# Fitting a nanobody to a DUF4440 protein

A surface that mixes oily side chains with polar and charged groups poses a chemical problem: a binder must cover the first without stripping water from the second and leaving them unpaired. This site on a DUF4440 domain-containing protein is such a surface, and the binder is a nanobody.

Target: MSPDIDLFIALERRVWQALADGDVSADSRLLDPRYLGVYATGFGSKDDHVAQLRNGPIVKSFAIEDPRLLVFAPDTVLLAYRATFIPAGKADPQVVHIMYVSSVWKQRGADWVNIFSQDTMADEAAT

Starting nanobody: QVQLVESGGGLVQAEGSLRLSCLVSGDTIGDYWVGWYRQAPGKQREFVARITKDDTITYADSVRGRFTISKDNSKKTLYLQMGSLQPEDTAVYYCRLEKFWPYWGQGTQVTVSS

Co-folded model of the target and the binder:
């Protein structure tokens, strides 16, 4: 069965929605136990990703734009896209971020789980 | 939710000193890269100083030797001690925290008169 990009856009959107809802259970269900995140500040585990939500939502709004799919195997794909988002909180509530994301999804039985992501922040200054 | 509030800006004469503070609420700061940036009128925001989560400190060349960044994890506060201030240091100064993505304060004005 050929992987359909719309499936992975929907899966990725569910992760972003969990972050926007502060939904620890939804976030945890989507990530593999050995999830690896790569950030400008270093690496993050699944526990680190879920722990972002300990004090509530971390995203106010988001959009997934210009998505691309790389198929490594029938059970393994990389979704790359541009995220435009506003972080939750009051540090500067009108700052819009642009971030390019690579996410790897792997099939586990009937489900797909996120096993890797890497974020590249764009050079856009706060407005 | 993470909030950053800068303070300590103001008007100071050249060769003077100021200490900026950034109070963080909504999370502890020990896992964050923390830093200061500044933006002069008509210019792009530029890096000033940073402390990584592993306590590595980096300064922009233009401020090295004159500015000192520090933090107090228990008070959730980031500091910038600015010495030997010059008119070119006039800018809005922003604190920045980053774990997975950056958070910015609203800034505090520093004006250095000759």
């Amino acid at each position: 069965m050929s992987p359909d990009i719309d499936l992975f856009i929907a899966l990725e959107r569910r992760v972003w929605q969990a972050l926007a809802d502060g939904d620890v259970s939804a976030d945890s269900r989507l990530l593999d136990p050995r999830y690896l995140g790569v950030y400008a500040t270093g690496f993050g585990s699944k526990d680190d990703h879920v722990a972002q939500l300990r004090n509530g939502p971390i995203v106010k709004s988001f959009a997934i734009e210009d998505p691309r799919l790389l198929v490594f195997a029938p059970d393994t794909v990389l979704l790359a896209y541009r995220a435009t988002f506003i972080p939750a909180g009051k540090a500067d509530p009108q700052v819009v971020h642009i971030m390019y994301v690579s996410s790897v999804w792997k099939q586990r039985g009937a489900d797909w789980v996120n096993i890797f992501s890497q974020d590249t922040m764009a050079d856009e200054a706060a407005t | 939710q993470v909030q950053l509030v800068e303070s300590g800006g103001g008007l100071v004469q050249a060769e003077g000193s100021l200490r900026l503070s950034c109070l963080v609420s909504g999370d502890t700061i020990g896992d964050y890269w923390v830093g200061w940036y500044r933006q002069a009128p008509g210019k792009q925001r530029e890096f000033v100083a940073r402390i990584t989560k592993d306590d590595t400190i980096t300064y922009a060349d233009s401020v090295r030797g004159r500015f000192t960044i520090s933090k107090d994890n228990s008070k959730k506060t980031l500091y910038l001690q600015m010495g030997s201030l010059q008119p070119e240091d006039t800018a809005v100064y922003y604190c920045r925290l980053e774990k997975f993505w950056p958070y910015w304060g609203q800034g505090t004005q520093v004006t250095v008169s000759s």

Every structure and binding outcome here is computed, and none is measured. Each candidate adds swaps to the baseline, the best design so far. Numbering is sequential along each chain, and residues belong to the nanobody unless labelled as the target's.

## G26->H, T28->I and F100->Y

Against the baseline, this candidate is at a large disadvantage in predicted binding. In the starting CDR1 loop, the G26 backbone hydrogen-bonds to target N55, and T28 grazes target R54. In CDR3, F100 rests against target Y39, D48 and Q52. The candidate cannot be placed reliably, so its contacts offer no explanation.

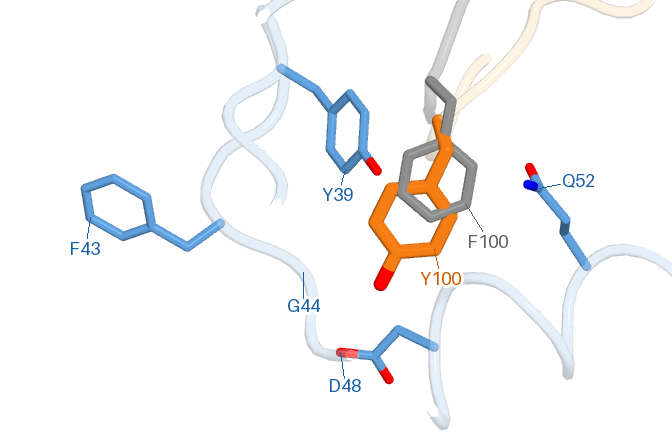
F100->Y near target Y39, D48 and Q52, with the old side chain gray, the new one orange and target residues blue. Dashes in these pictures mark polar contacts in a single prediction; the text follows the consensus of the predictions, so the two can differ.

## G26->N, F100->Q and Y103->E

With these swaps present, the nanobody's hold is predicted to loosen. Positions 26 and 100 change again, and a charge replaces the CDR3 ring lying against target P87. No dependable arrangement emerges, and the blame cannot be divided.

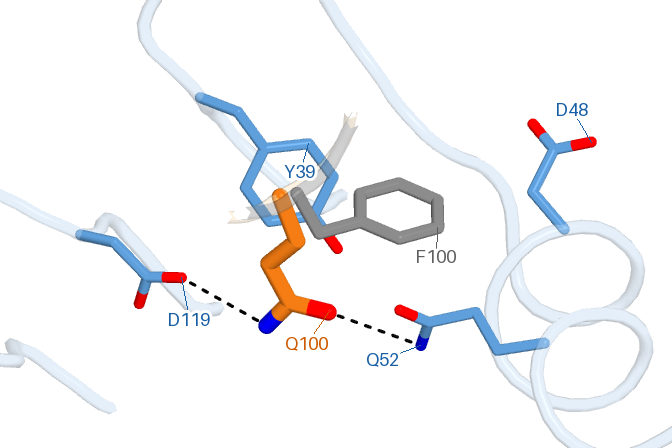
F100->Q with target Y39, D48, Q52 and D119.

## W33->Y, D55->G and P102->A

With these swaps introduced, computed affinity falls sharply, and the binding geometry is uncertain. W33 in CDR1 normally meets target T41, and P102 in CDR3 meets target M121, while D55 in CDR2 has no lasting partner. Smaller side chains and a more flexible CDR3 may both cost something.

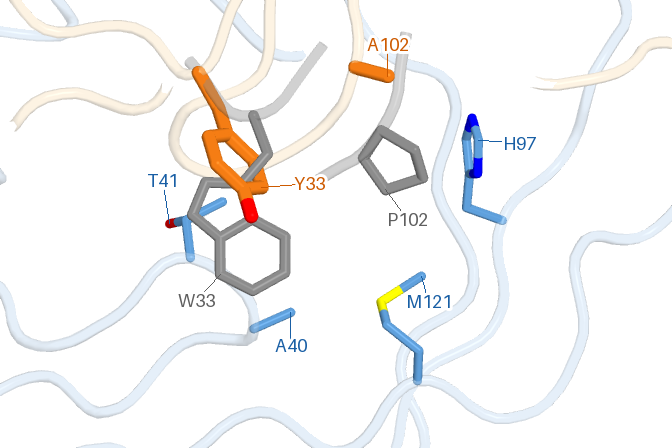
P102->A and W33->Y with target A40, T41, H97 and M121.

## R50->K, F100->Q and W101->F

In silico, affinity improves over the baseline. In CDR2, K50 hydrogen-bonds to target T127, where R50 had no consistent contact. Q100 stays against target Y39 and adds hydrogen bonds to target Q52 and D119, which a phenyl ring cannot supply.

In CDR3, F101 keeps tryptophan's contacts with target I58, V59 and F85 and also reaches target W16 and L19, suggesting that the smaller ring sits deeper in this hydrophobic pocket. Framework W104 gains contacts with target V95 and H97. Credit belongs to the set, especially since F100->Q also appears in an earlier loser. All three swaps enter the baseline.

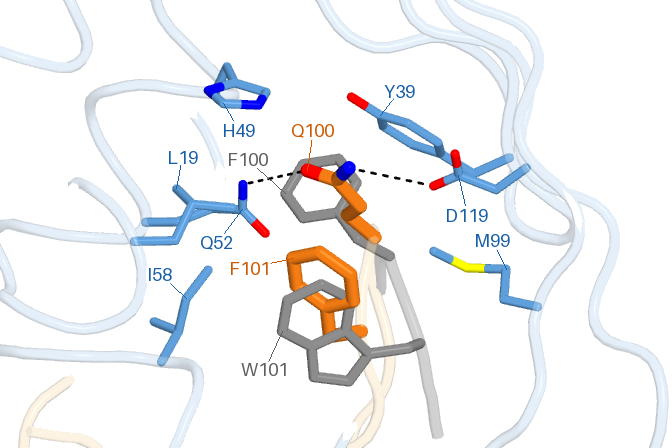
W101->F and F100->Q with target L19, Y39, Q52, I58 and D119.

## T58->F, R96->Y and F101->R

In predicted binding, the advantage goes heavily to the baseline. There, T58 in CDR2 skims target T127, and R96 in CDR3 forms a salt bridge with target E124. The candidate has no trustworthy placement, but losing that bridge and offering a charge to the oily pocket around F101 are plausible penalties.

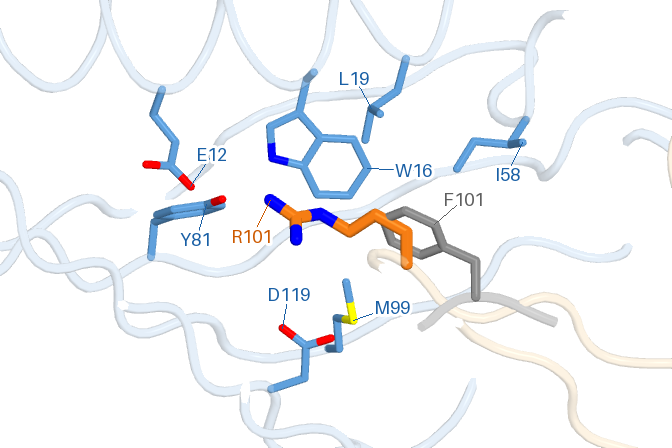
F101->R with target W16, L19, I58 and M99.

## D27->L, K99->Y and Q100->V

Given these swaps, the modelled hold loosens greatly, leaving no clear geometry. In the baseline, D27 in CDR1 brushes target N55, and the K99 backbone in CDR3 bonds to target T41. Valine cannot reproduce the side-chain hydrogen bonds of Q100, which may contribute.

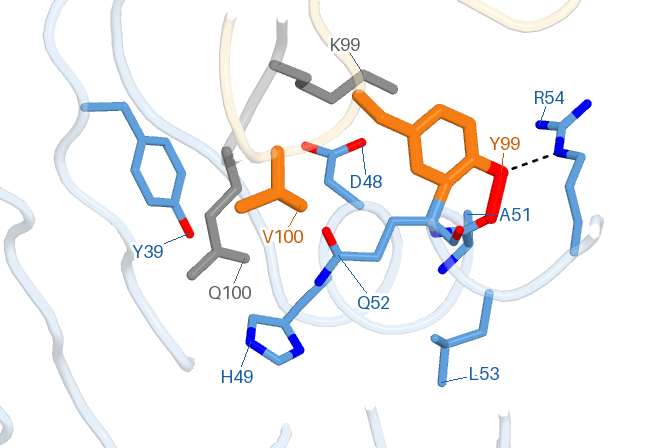
Q100->V and K99->Y with target Y39, D48, Q52 and R54.

## W33->H, R96->N and K99->R

Once these swaps are made, predicted affinity falls. H33 keeps target T41 but loses target A40, and N96 gives up the bridge to target E124. R99 retains the backbone bond and touches target Q52, but brings its positive charge near target R54. These costs apparently outweigh gains such as a salt bridge from D31 to target R54.

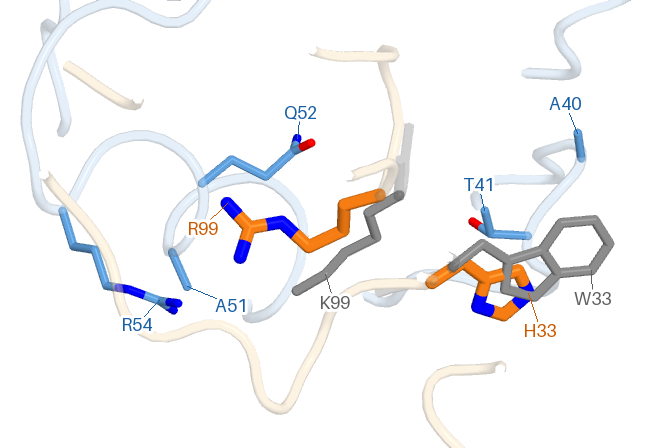
K99->R and W33->H with target A40, T41, Q52 and R54.

## D27->Y, K53->Q and E98->R

Computed affinity declines relative to the baseline. Y27 bonds to the backbone of target Q52, and Q53 in CDR2 preserves lysine's bond to the backbone of target T41. In CDR3, R98 stays against target T41 and adds a bond to the backbone of target A126.

However, R96 loses its bridge to target E124, and W104 leaves target V95. New hydrogen bonds may not repay such disturbances elsewhere.

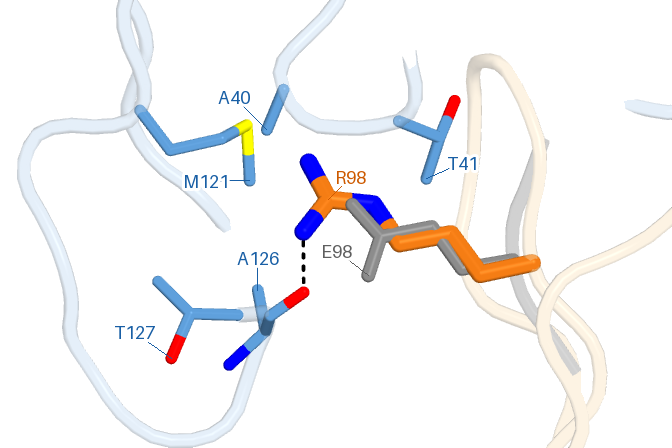
E98->R with target T41, A126 and T127.

## D27->W, K53->I and P102->F

Compared for predicted binding, the baseline wins by a wide margin. Isoleucine cannot make the K53 hydrogen bond, and phenylalanine may crowd the space where P102 now meets target F85, H97 and M121. Both are inferences, since the candidate's position is unresolved.

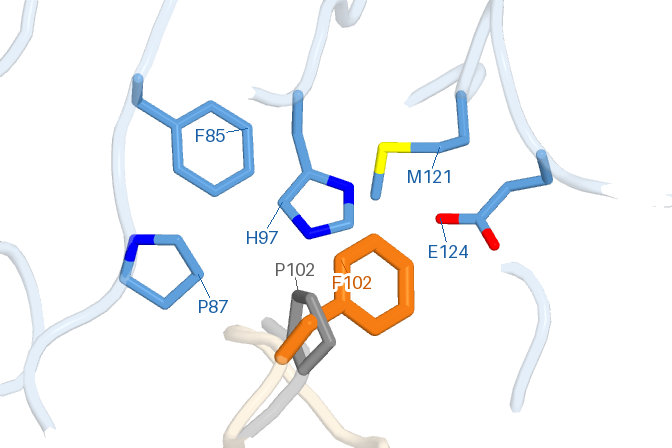
P102->F, overlaid on the baseline's pose, with target F85, H97 and M121.

## D27->Y, F101->Y and Y103->E

With this trio present, the hold is expected to loosen severely, and no convincing complex forms. Tyrosine would bring a hydroxyl into the hydrophobic pocket that F101 occupies. Glutamate seems a poor substitute for the Y103 ring, which now leans on target I58.

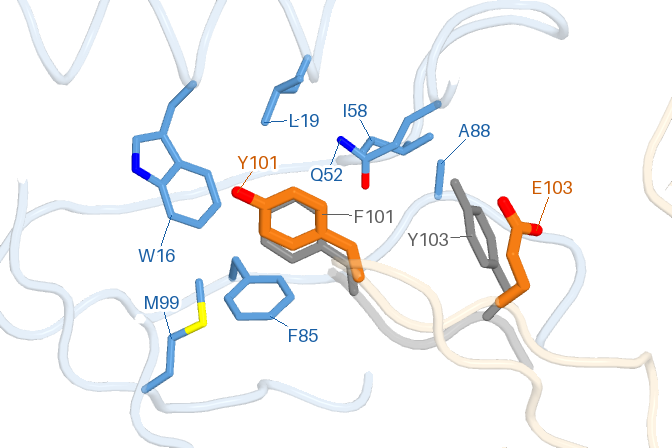
F101->Y and Y103->E with target W16, L19, I58 and F85.

## D27->S, Q100->H and F101->L

After these swaps, modelled affinity drops steeply, with no reliable contacts to inspect. Histidine may miss the partners that glutamine reaches, target Q52 and D119. Leucine is oily but may fill the pocket less well than a flat ring.

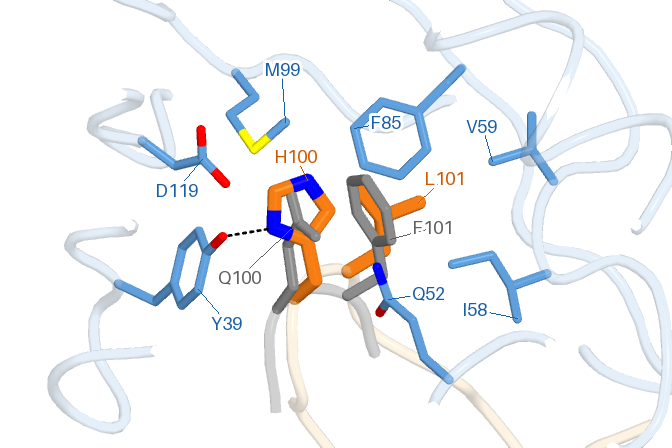
F101->L and Q100->H with target Y39, Q52, I58, F85 and D119.

## D54->E, E98->Y and Y103->W

In silico, this candidate's affinity surpasses the baseline's. W103 keeps tyrosine's contact with target I58 and extends to target A88, as suits a broader ring. Y98 lies against target T41, as glutamate does, while position 54 in CDR2 has no persistent contact either way.

Elsewhere, Q100 adds a hydrogen bond to target Y39 and framework Q106 meets target K90, although W104 loses target V95. No swap is tested alone, and all three join the baseline.

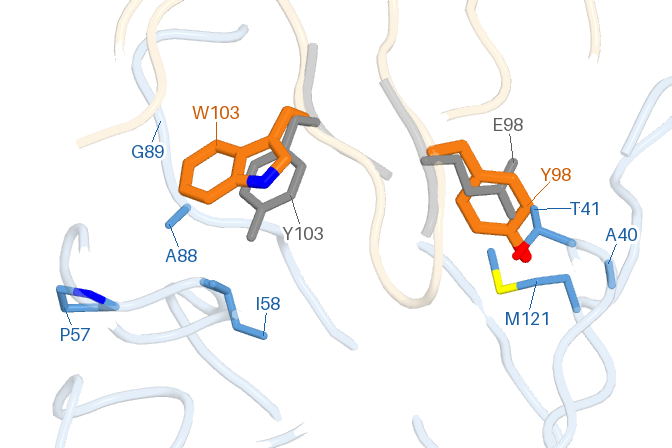
Y103->W and E98->Y with target T41, I58 and A88.

## K50->L, Y98->S and Q100->Y

Predicted binding strongly favors the baseline over this candidate, whose placement is doubtful. Leucine cannot make lysine's bond to the backbone of target T127, and serine offers target T41 less surface. Tyrosine may be too bulky for the Q100 hydrogen-bond network.

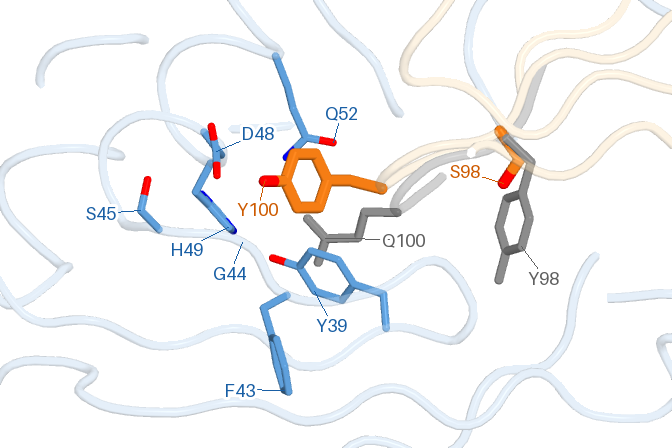
Q100->Y and Y98->S, overlaid on the baseline's pose, with target Y39, D48 and Q52.

## G26->A, K99->R and Q100->V

With these swaps in place, the predicted hold weakens greatly, and the complex is poorly defined. Valine again removes the amide serving target Y39, Q52 and D119. G26 and K99 bond through their backbones, so any harm there is probably indirect.

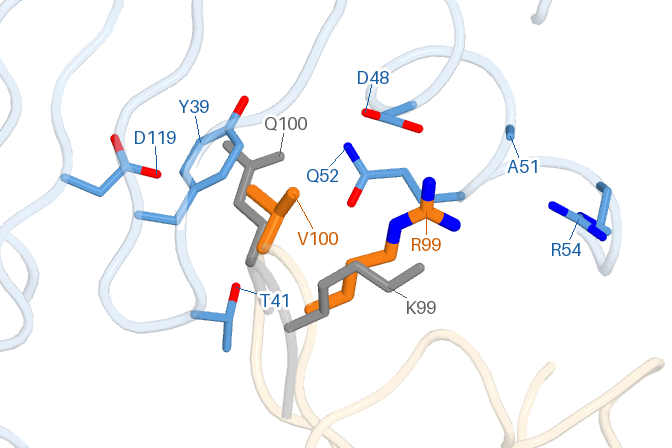
Q100->V and K99->R with target Y39, Q52, R54 and D119.

## G26->T, K50->P and P102->G

With these swaps introduced, computed affinity falls far, and no firm placement results. Proline cannot supply the K50 bond to target T127. Glycine removes the P102 ring that sits against target F85, P87 and H97, probably slackening CDR3 too.

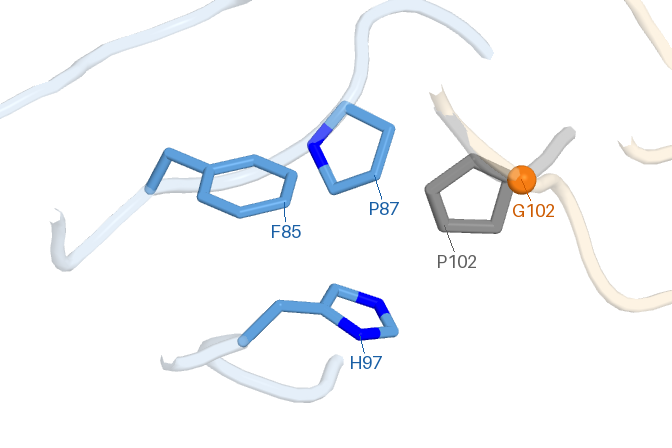
P102->G with target F85, P87 and H97.

## What this target wants

The best design carries R50->K, D54->E, E98->Y, F100->Q, W101->F and Y103->W. It is predicted to bind far better than the start, with moderate confidence in its interface.

Final nanobody: QVQLVESGGGLVQAEGSLRLSCLVSGDTIGDYWVGWYRQAPGKQREFVAKITKEDTITYADSVRGRFTISKDNSKKTLYLQMGSLQPEDTAVYYCRLYKQFPWWGQGTQVTVSS

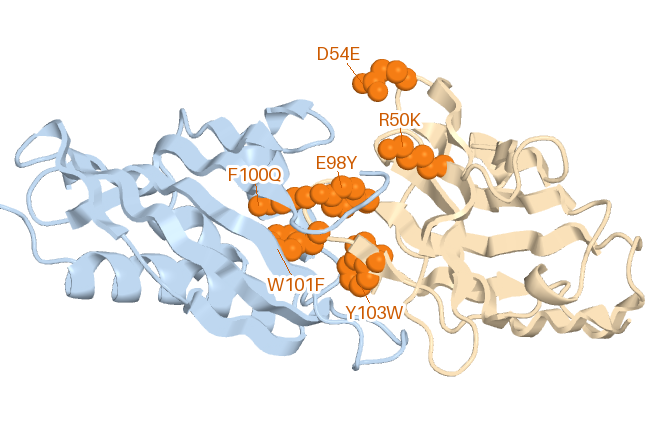
The final complex, with the target pale blue, the nanobody pale orange and side chains that differ from the start as orange spheres.

The predictions favor an interface centred on CDR3. Position 101 suits a plain aromatic ring among target W16, L19, I58, V59, F85 and M99, while position 100 suits an amide that bonds to target Y39, Q52 and D119. Beside them, the favored residues are a rigid proline at 102, a broad aromatic at 103 and tyrosine at 98.

Around this core, the models favor keeping W33 and K53 at target T41, K50 at target T127, D27 paired with target R54, and W104 at target H97. Every candidate replacing G26 fares worse, perhaps because glycine permits an unusual backbone shape.

The predictions discourage charge, a hydroxyl or leucine at 101, valine or rings at 100, glutamate at 103, and replacing R96 or P102. Because the swaps always come in groups, each single-position preference remains an inference.